Shaping a minibinder against GrpE

The binder covers a mostly helical surface of Protein GrpE from Streptococcus urinalis, where hydrophobic side chains alternate with polar ones and lead into a short loop.

The target sequence is: MSKKENEKVTPEEVVEEMATEEKTEEVIQEETTERSELEMANERAEEFENKYLRAHAEMQNIQRRANEERQNLQKYRSQDLGKAILPSLDNLERALAVEGLTDDVKKGLEMTQESLIAALKAEGIEEIPADGEFDHNLHMAIQTMPADEDHPADSIAQVFQKGYKLHERILRPAMVVVYN

The starting design, a 93-residue minibinder, is: DLRAFLKLIRIQKKMAKQHVKNFKKQIKDSELEGEELKKMINRNLVIYYLMMFQFDLMKAFFLFLLKQSDDDDTEELEEEEEEIVKEEDDDDN

Here is the predicted structure of the unmutated complex.
Amino acid sequence: MSKKENEKVTPEEVVEEMATEEKTEEVIQEETTERSELEMANERAEEFENKYLRAHAEMQNIQRRANEERQNLQKYRSQDLGKAILPSLDNLERALAVEGLTDDVKKGLEMTQESLIAALKAEGIEEIPADGEFDHNLHMAIQTMPADEDHPADSIAQVFQKGYKLHERILRPAMVVVYN
Amino acid sequence: DLRAFLKLIRIQKKMAKQHVKNFKKQIKDSELEGEELKKMINRNLVIYYLMMFQFDLMKAFFLFLLKQSDDDDTEELEEEEEEIVKEEDDDDN
Repeated sequence: MSKKENEKVTPEEVVEEMATEEKTEEVIQEETTERSELEMANERAEEFENKYLRAHAEMQNIQRRANEERQNLQKYRSQDLGKAILPSLDNLERALAVEGLTDDVKKGLEMTQESLIAALKAEGIEEIPADGEFDHNLHMAIQTMPADEDHPADSIAQVFQKGYKLHERILRPAMVVVYN
Repeated sequence: DLRAFLKLIRIQKKMAKQHVKNFKKQIKDSELEGEELKKMINRNLVIYYLMMFQFDLMKAFFLFLLKQSDDDDTEELEEEEEEIVKEEDDDDN
């Protein structure tokens, strides 16, 4: 079928072929012109579709990033205030450690401490555990003590200052004494 | 007003410093010994730590409020707050 243009030519076919060729040239020129216009229109339509899809995808990405940033800002909104409150917790703990508190005073300060810790925990702020092996990502060694058979090297001897974290972020490392 | 709050923070700091000075004088002038001296010392330590607890809370809230402000004075106020915090070492005589 792709080889119809290979048909033989006779005198009558020459005249018809000339008329067909003239009609074919005019039809070919119109079909070529119409095909070129259709191809250009199809190319423009494809261009608009691609621009639309790209713009739509860009809008979705912008919205997704805005939502993630808003969620992240909300997740960590208490970071600065929480960090600033930690010295108050330290002083409250020092007050509780003083000998000779009356039972009423001790109870009142403990309730205040528990309230404050609960409020921080409700915002996602928790104490860094410091009851095992030293972890340079969580703890800061401020002093060392000699290790022995009962106190393995790289274990935490005592907590000088409690550390706190907000989810994955360290607000303040625990300051500890380490056996080595 | 943030300036008024900063003045209250400064007053709280001065009260804590005055407590330390009075406490040192009580020890120097005291004839107390043994358990009675220990009781006096412990009582004054509790009072001091509670004053500092309040000072640090006020400081935390001041810094929180400062960050919410778009005032042109925020940098000056922040520097003044930092000076108040550092004064502990200079006045501990």

The binder's second helix lies along this surface. At one end, its K38, N42 and V46 meet the target loop bearing V98, E99 and L101. Its middle crosses target S88, N91 and L92, and its far end reaches target D80 and L81. Structures and binding changes alike are predicted and scored by computer, not measured in the lab. Every mutation is made in the binder and judged against the current lead, the best design so far.

Round 1. What does V46->A do in the second helix?

Result: The predicted effect is negative. Valine touches target V98 and L101, whereas alanine reaches only V98, which suggests that the extra bulk helps cover the loop.

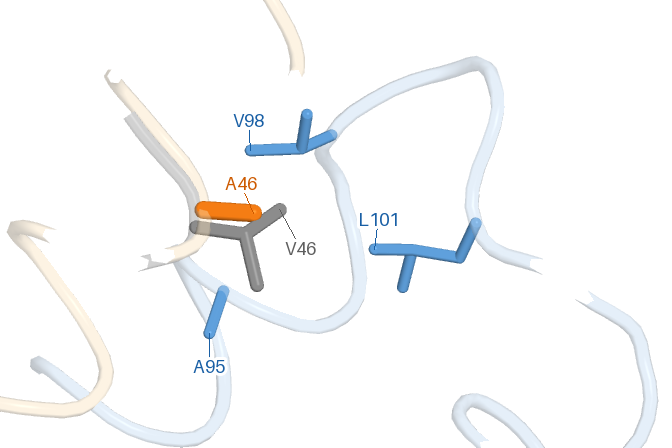
V46->A near target A95, V98 and L101, with the old side chain gray, the new one orange and target residues blue. These views use one predicted model apiece and draw its polar contacts as dashes; only those that persist from model to model count as bonds in the text.

Round 2. How does F53->Y fare in the middle of the interface?

Result: It is inferior by the score. Either ring rests against target S88 and L92 while the binder backbone hydrogen-bonds to S88, but binder L57 stops packing against that serine. The added hydroxyl may disturb a close fit.

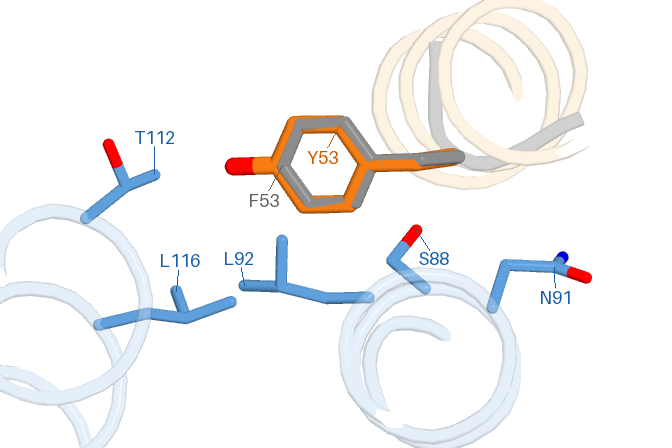
F53->Y near target S88, N91 and L92.

Round 3. What follows from R43->A + D56->N + L77->I + E78->Y?

Result: The set is predicted to be advantageous and becomes the current lead. Only position 56 steadily touches the target. Asparagine there stays against target P87 and S88 but loses the hydrogen bond to target N91, which now bonds to the backbone of binder M52. Removing a charge at the interface may help, though no single mutation can be credited.

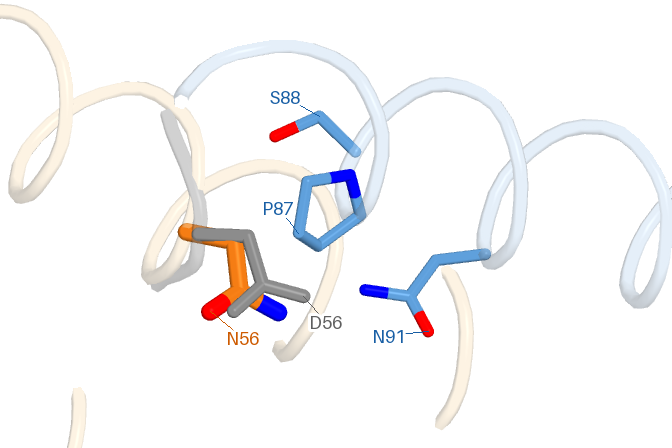
D56->N near target P87, S88 and N91.

Round 4. What about Y49->W + F53->Y + N56->Q + K67->T, all on the binding helix?

Result: This is predicted to be severely damaging. In the lead, Y49 covers target R94, A95 and V98, and binder K67 forms a salt bridge with target D80. The variant cannot be placed reliably on the target, perhaps because three larger side chains crowd the center.

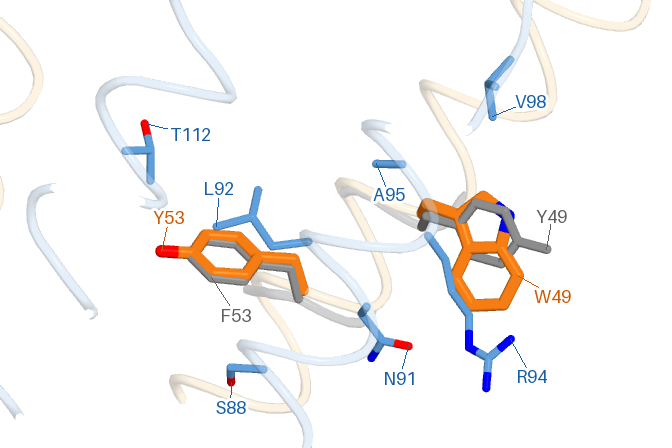
F53->Y and Y49->W near target S88, L92, R94 and V98.

Round 5. How does the central stretch respond to Y49->M + L50->Q + M52->F + F53->Y?

Result: The predicted effect is strongly negative, and no dependable binding arrangement emerges. Binder L50 normally meets the hydrophobic target L109, so polar glutamine may be a poor match, but any of the four mutations could contribute.

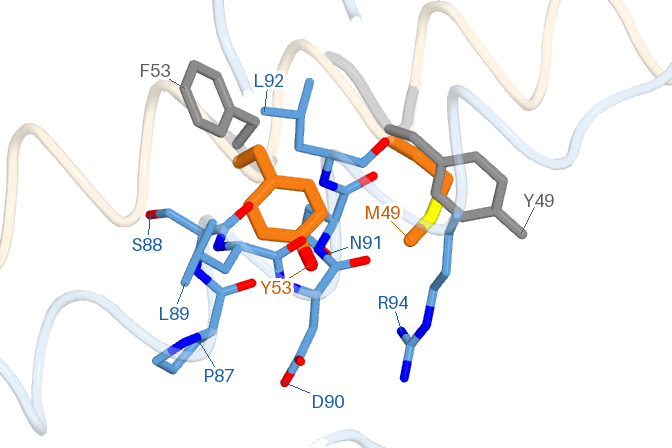
Y49->M and F53->Y, laid onto the earlier design's pose, near target S88, N91 and R94.

Round 6. What does V46->A do in the lead from round 3?

Result: It is again predicted to be deleterious. Contact with target V98 survives, while target L101 is once more out of reach.

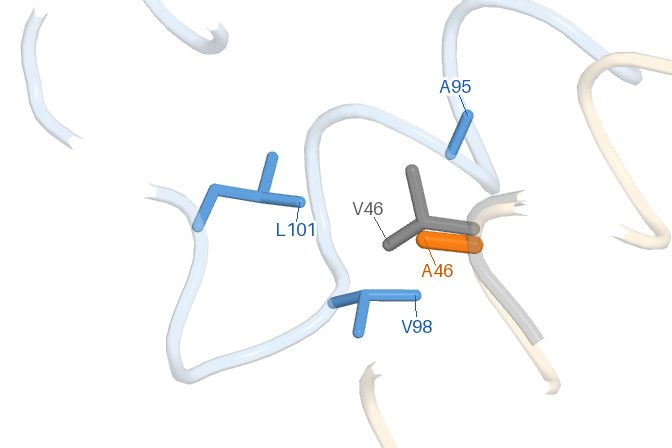
V46->A beside target A95, V98 and L101.

Round 7. And V46->N, at the same site?

Result: This variant is far inferior by the score, and its position on the target is uncertain. Asparagine is close to valine in size, but its polar amide probably suits target V98 and L101 even less than a small nonpolar group does.

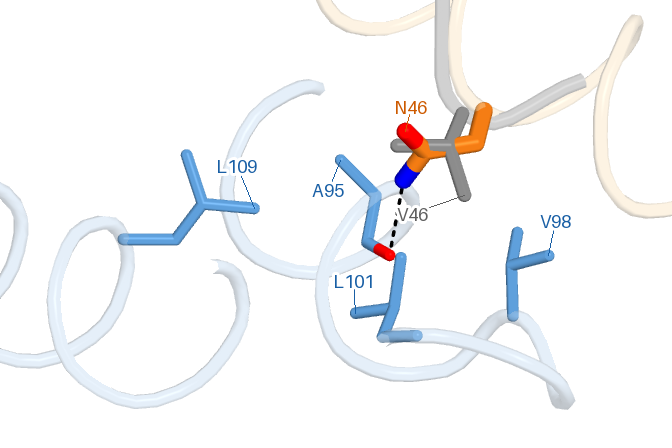
V46->N near target V98, L101 and L109.

Round 8. What happens with F5->K in the first helix?

Result: The predicted effect is positive, and the mutation is carried forward. Neither residue steadily touches the target. Target N91 switches its hydrogen bond from the backbone of binder M52 to binder N56, but the contacts do not explain how this distant change helps.

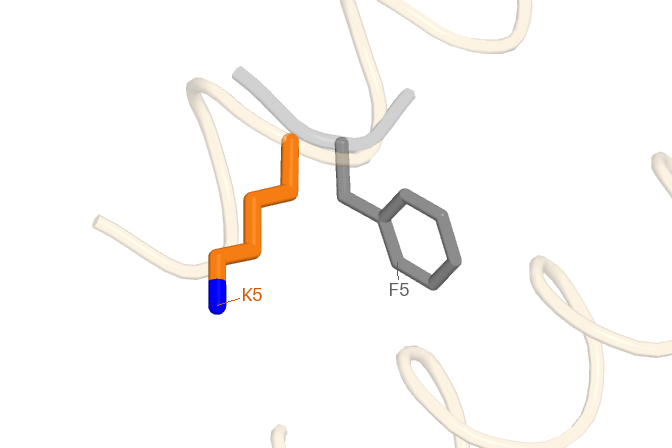
F5->K, with the old binder laid onto the new pose and no target residue close enough to draw.

Round 9. How does F64->Y fare near the far end of the binding helix?

Result: It is predicted to be neutral, so the lead keeps F64. Both rings lie against target L81, apparently with room for the hydroxyl.

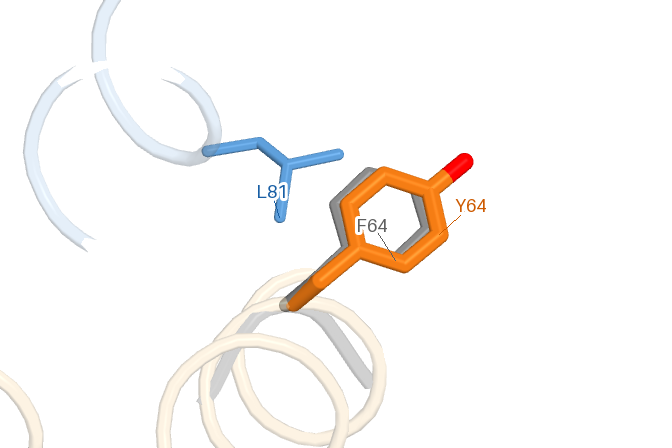
F64->Y beside target L81.

Round 10. What comes of exchanging hydrophobic shapes through Y49->W + F53->L + L57->F + F64->L?

Result: The combination is predicted to be highly deleterious, leaving no trustworthy model of the complex. The original side chains cover a strip running from target L81 through I85 and L92 to V98. Shape seems to matter here as well as hydrophobicity.

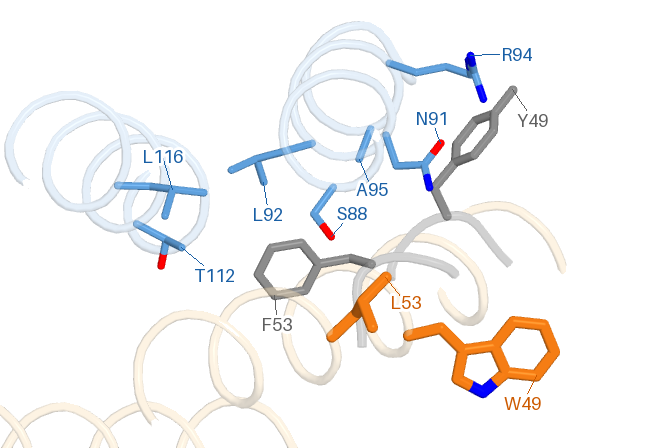
F53->L and Y49->W near target S88, L92, R94 and A95.

Round 11. What is the effect of M52->E + F53->S + N56->Q + L57->S in the center?

Result: The predicted effect is sharply negative. In the lead, these positions cover target I85, P87, S88, N91 and L92, whereas the variant finds no convincing placement. Stripping away so much nonpolar surface is a likely cause.

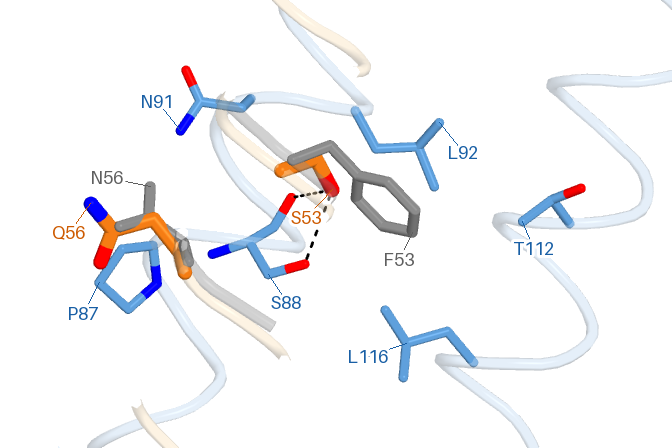
F53->S and N56->Q near target P87, S88, N91 and L92.

Round 12. How does V46->A fare with binder K5 in place?

Result: It remains inferior by the score. The same loss of contact with target L101 in three backgrounds strengthens the inference that valine's reach matters.

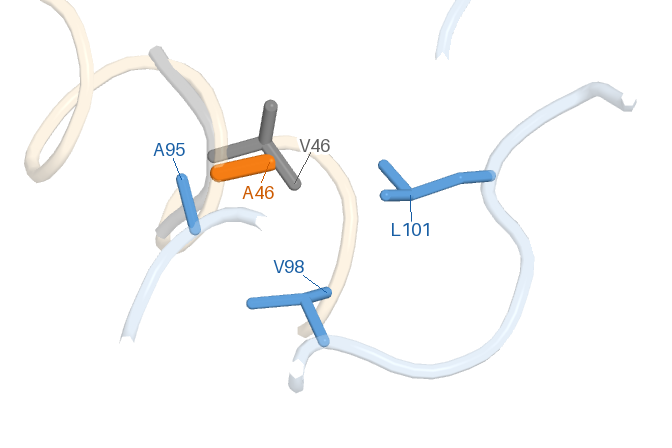
V46->A with target A95, V98 and L101.

Round 13. One helical turn along, what does L50->A do?

Result: The mutation is predicted to be damaging. Leucine reaches target L109, while alanine makes no lasting target contact. Binder F53 picks up contact with target T112, which apparently does not compensate.

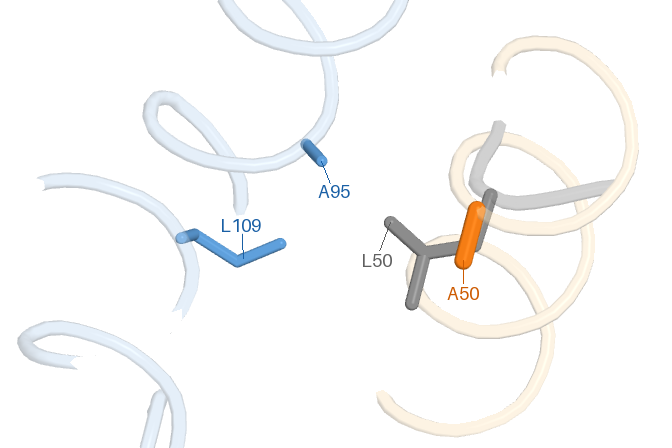
L50->A near target A95 and L109.

Round 14. What about N42->K, facing the target loop?

Result: It is predicted to be very damaging, and the modelled complex becomes unreliable. Asparagine rests on target V98 and hydrogen-bonds to the backbone of target E99. Lysine complements that glutamate's charge but may be too long to reproduce the backbone bond.

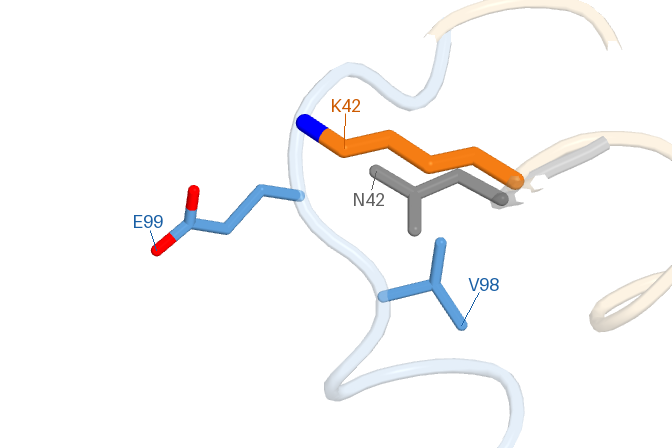
N42->K beside target V98 and E99.

Round 15. How does F64->L fare on its own?

Result: It is much inferior by the score. Leucine still touches target L81, but binder L57 loses target I85, and target N91 trades its hydrogen bond with binder N56 for one with the M52 backbone. Since tyrosine is tolerated, a broad aromatic ring here may help seat the whole helix.

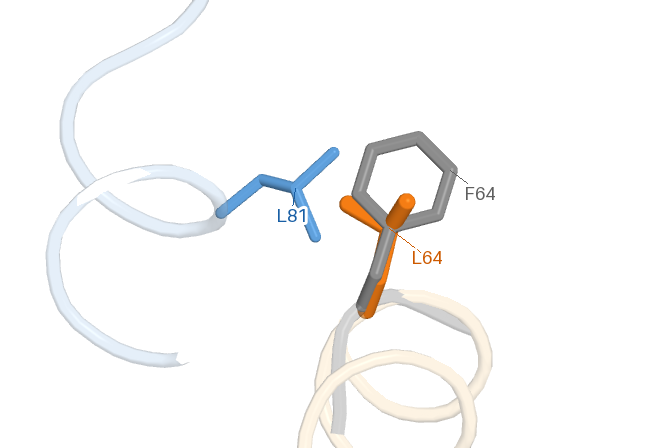
F64->L beside target L81.

Round 16. What follows from K38->A + N42->Q + D92->E + N93->R, split between the binding helix and the binder's tail?

Result: A large negative effect is predicted, with no clear binding geometry. Alanine cannot keep the salt bridge from binder K38 to target E99, and glutamine may misplace the amide at position 42. The lead's tail only grazes target F160, but its mutations cannot be ruled out as causes.

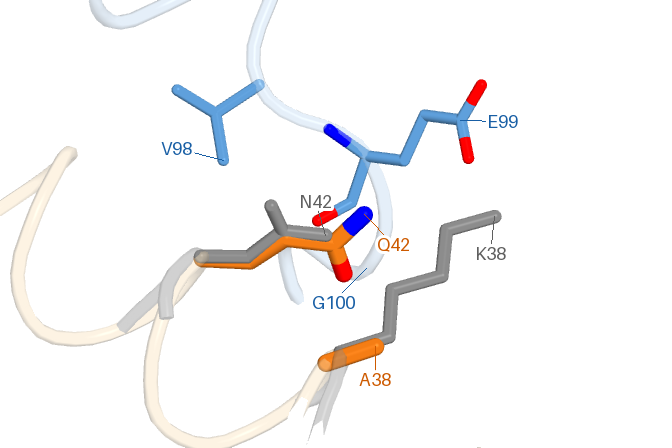
N42->Q and K38->A near target V98, E99 and G100.

Round 17. How does the binding helix respond to F53->W + L57->R + A60->S + K67->Q?

Result: The set is predicted to be strongly deleterious, and where the binder would sit is unclear. It brings charge and polarity to positions facing the nonpolar target A84 and I85, enlarges the central ring and removes the charge paired with target D80. These effects cannot be separated.

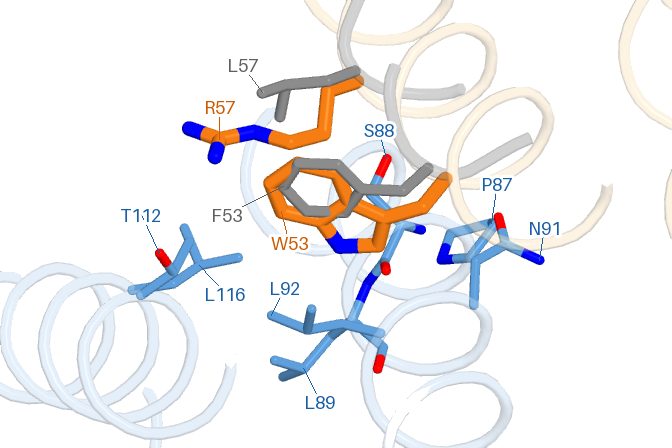
L57->R and F53->W, laid onto the earlier design's pose, near target P87, S88 and L92.

Round 18. What does K59->R do in the second helix?

Result: It is predicted to be beneficial and is kept. Lysine has no steady target partner, whereas arginine hydrogen-bonds to the backbone of target A84, plausibly through its longer reach. The binder's third helix also engages, with E82 forming a salt bridge to target K83 and binder V85 settling against target P87. These gains seem to outweigh binder L57 losing target I85 and binder D89 approaching the similarly charged target D90.

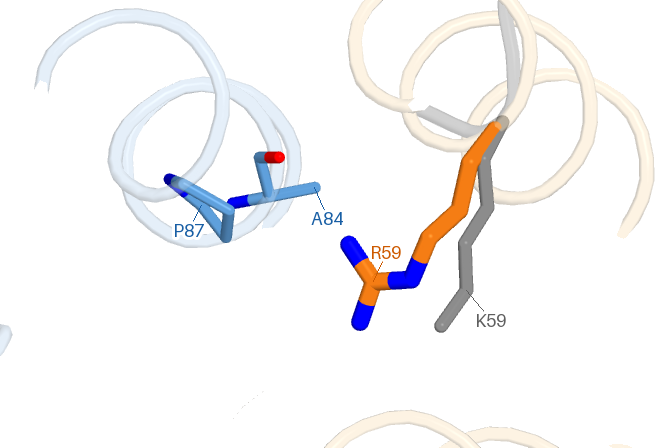
K59->R near target A84 and P87.

The lead from round 18 is the best design overall, far superior to the start by the score. It carries F5->K + R43->A + D56->N + K59->R + L77->I + E78->Y.

Its sequence is: DLRAKLKLIRIQKKMAKQHVKNFKKQIKDSELEGEELKKMINANLVIYYLMMFQFNLMRAFFLFLLKQSDDDDTEEIYEEEEEIVKEEDDDDN

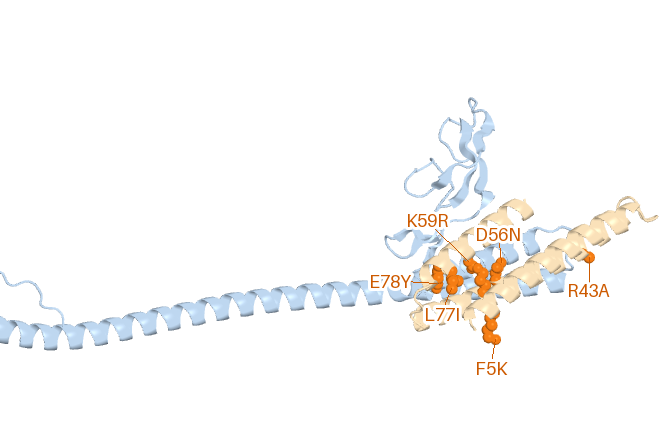
The final complex, with the target pale blue, the binder pale orange and side chains that differ from the start as orange spheres.

Against this target, the predictions favor a helix with a closely fitted hydrophobic face: valine at binder position 46 for target V98 and L101, leucine at 50 for target L109, phenylalanine at 53 for target S88 and L92, and an aromatic ring at 64 for target L81. Binder Y49, M52, L57 and A60 complete that face, though they are changed only in groups, so their individual needs are less certain.

Around this face, the predictions favor polar side chains that reach the target's backbone, namely asparagine at 42 and arginine at 59. The best design also pairs binder N56 with target N91, keeps lysines at 38 and 67 opposite target E99 and D80, and sets acidic residues of its third helix against target K83 and R94. The predictions argue against shrinking binder positions 46 or 50, making 46 polar, adding a hydroxyl at 53, placing lysine at 42 or leucine at 64, and replacing several interface residues at once.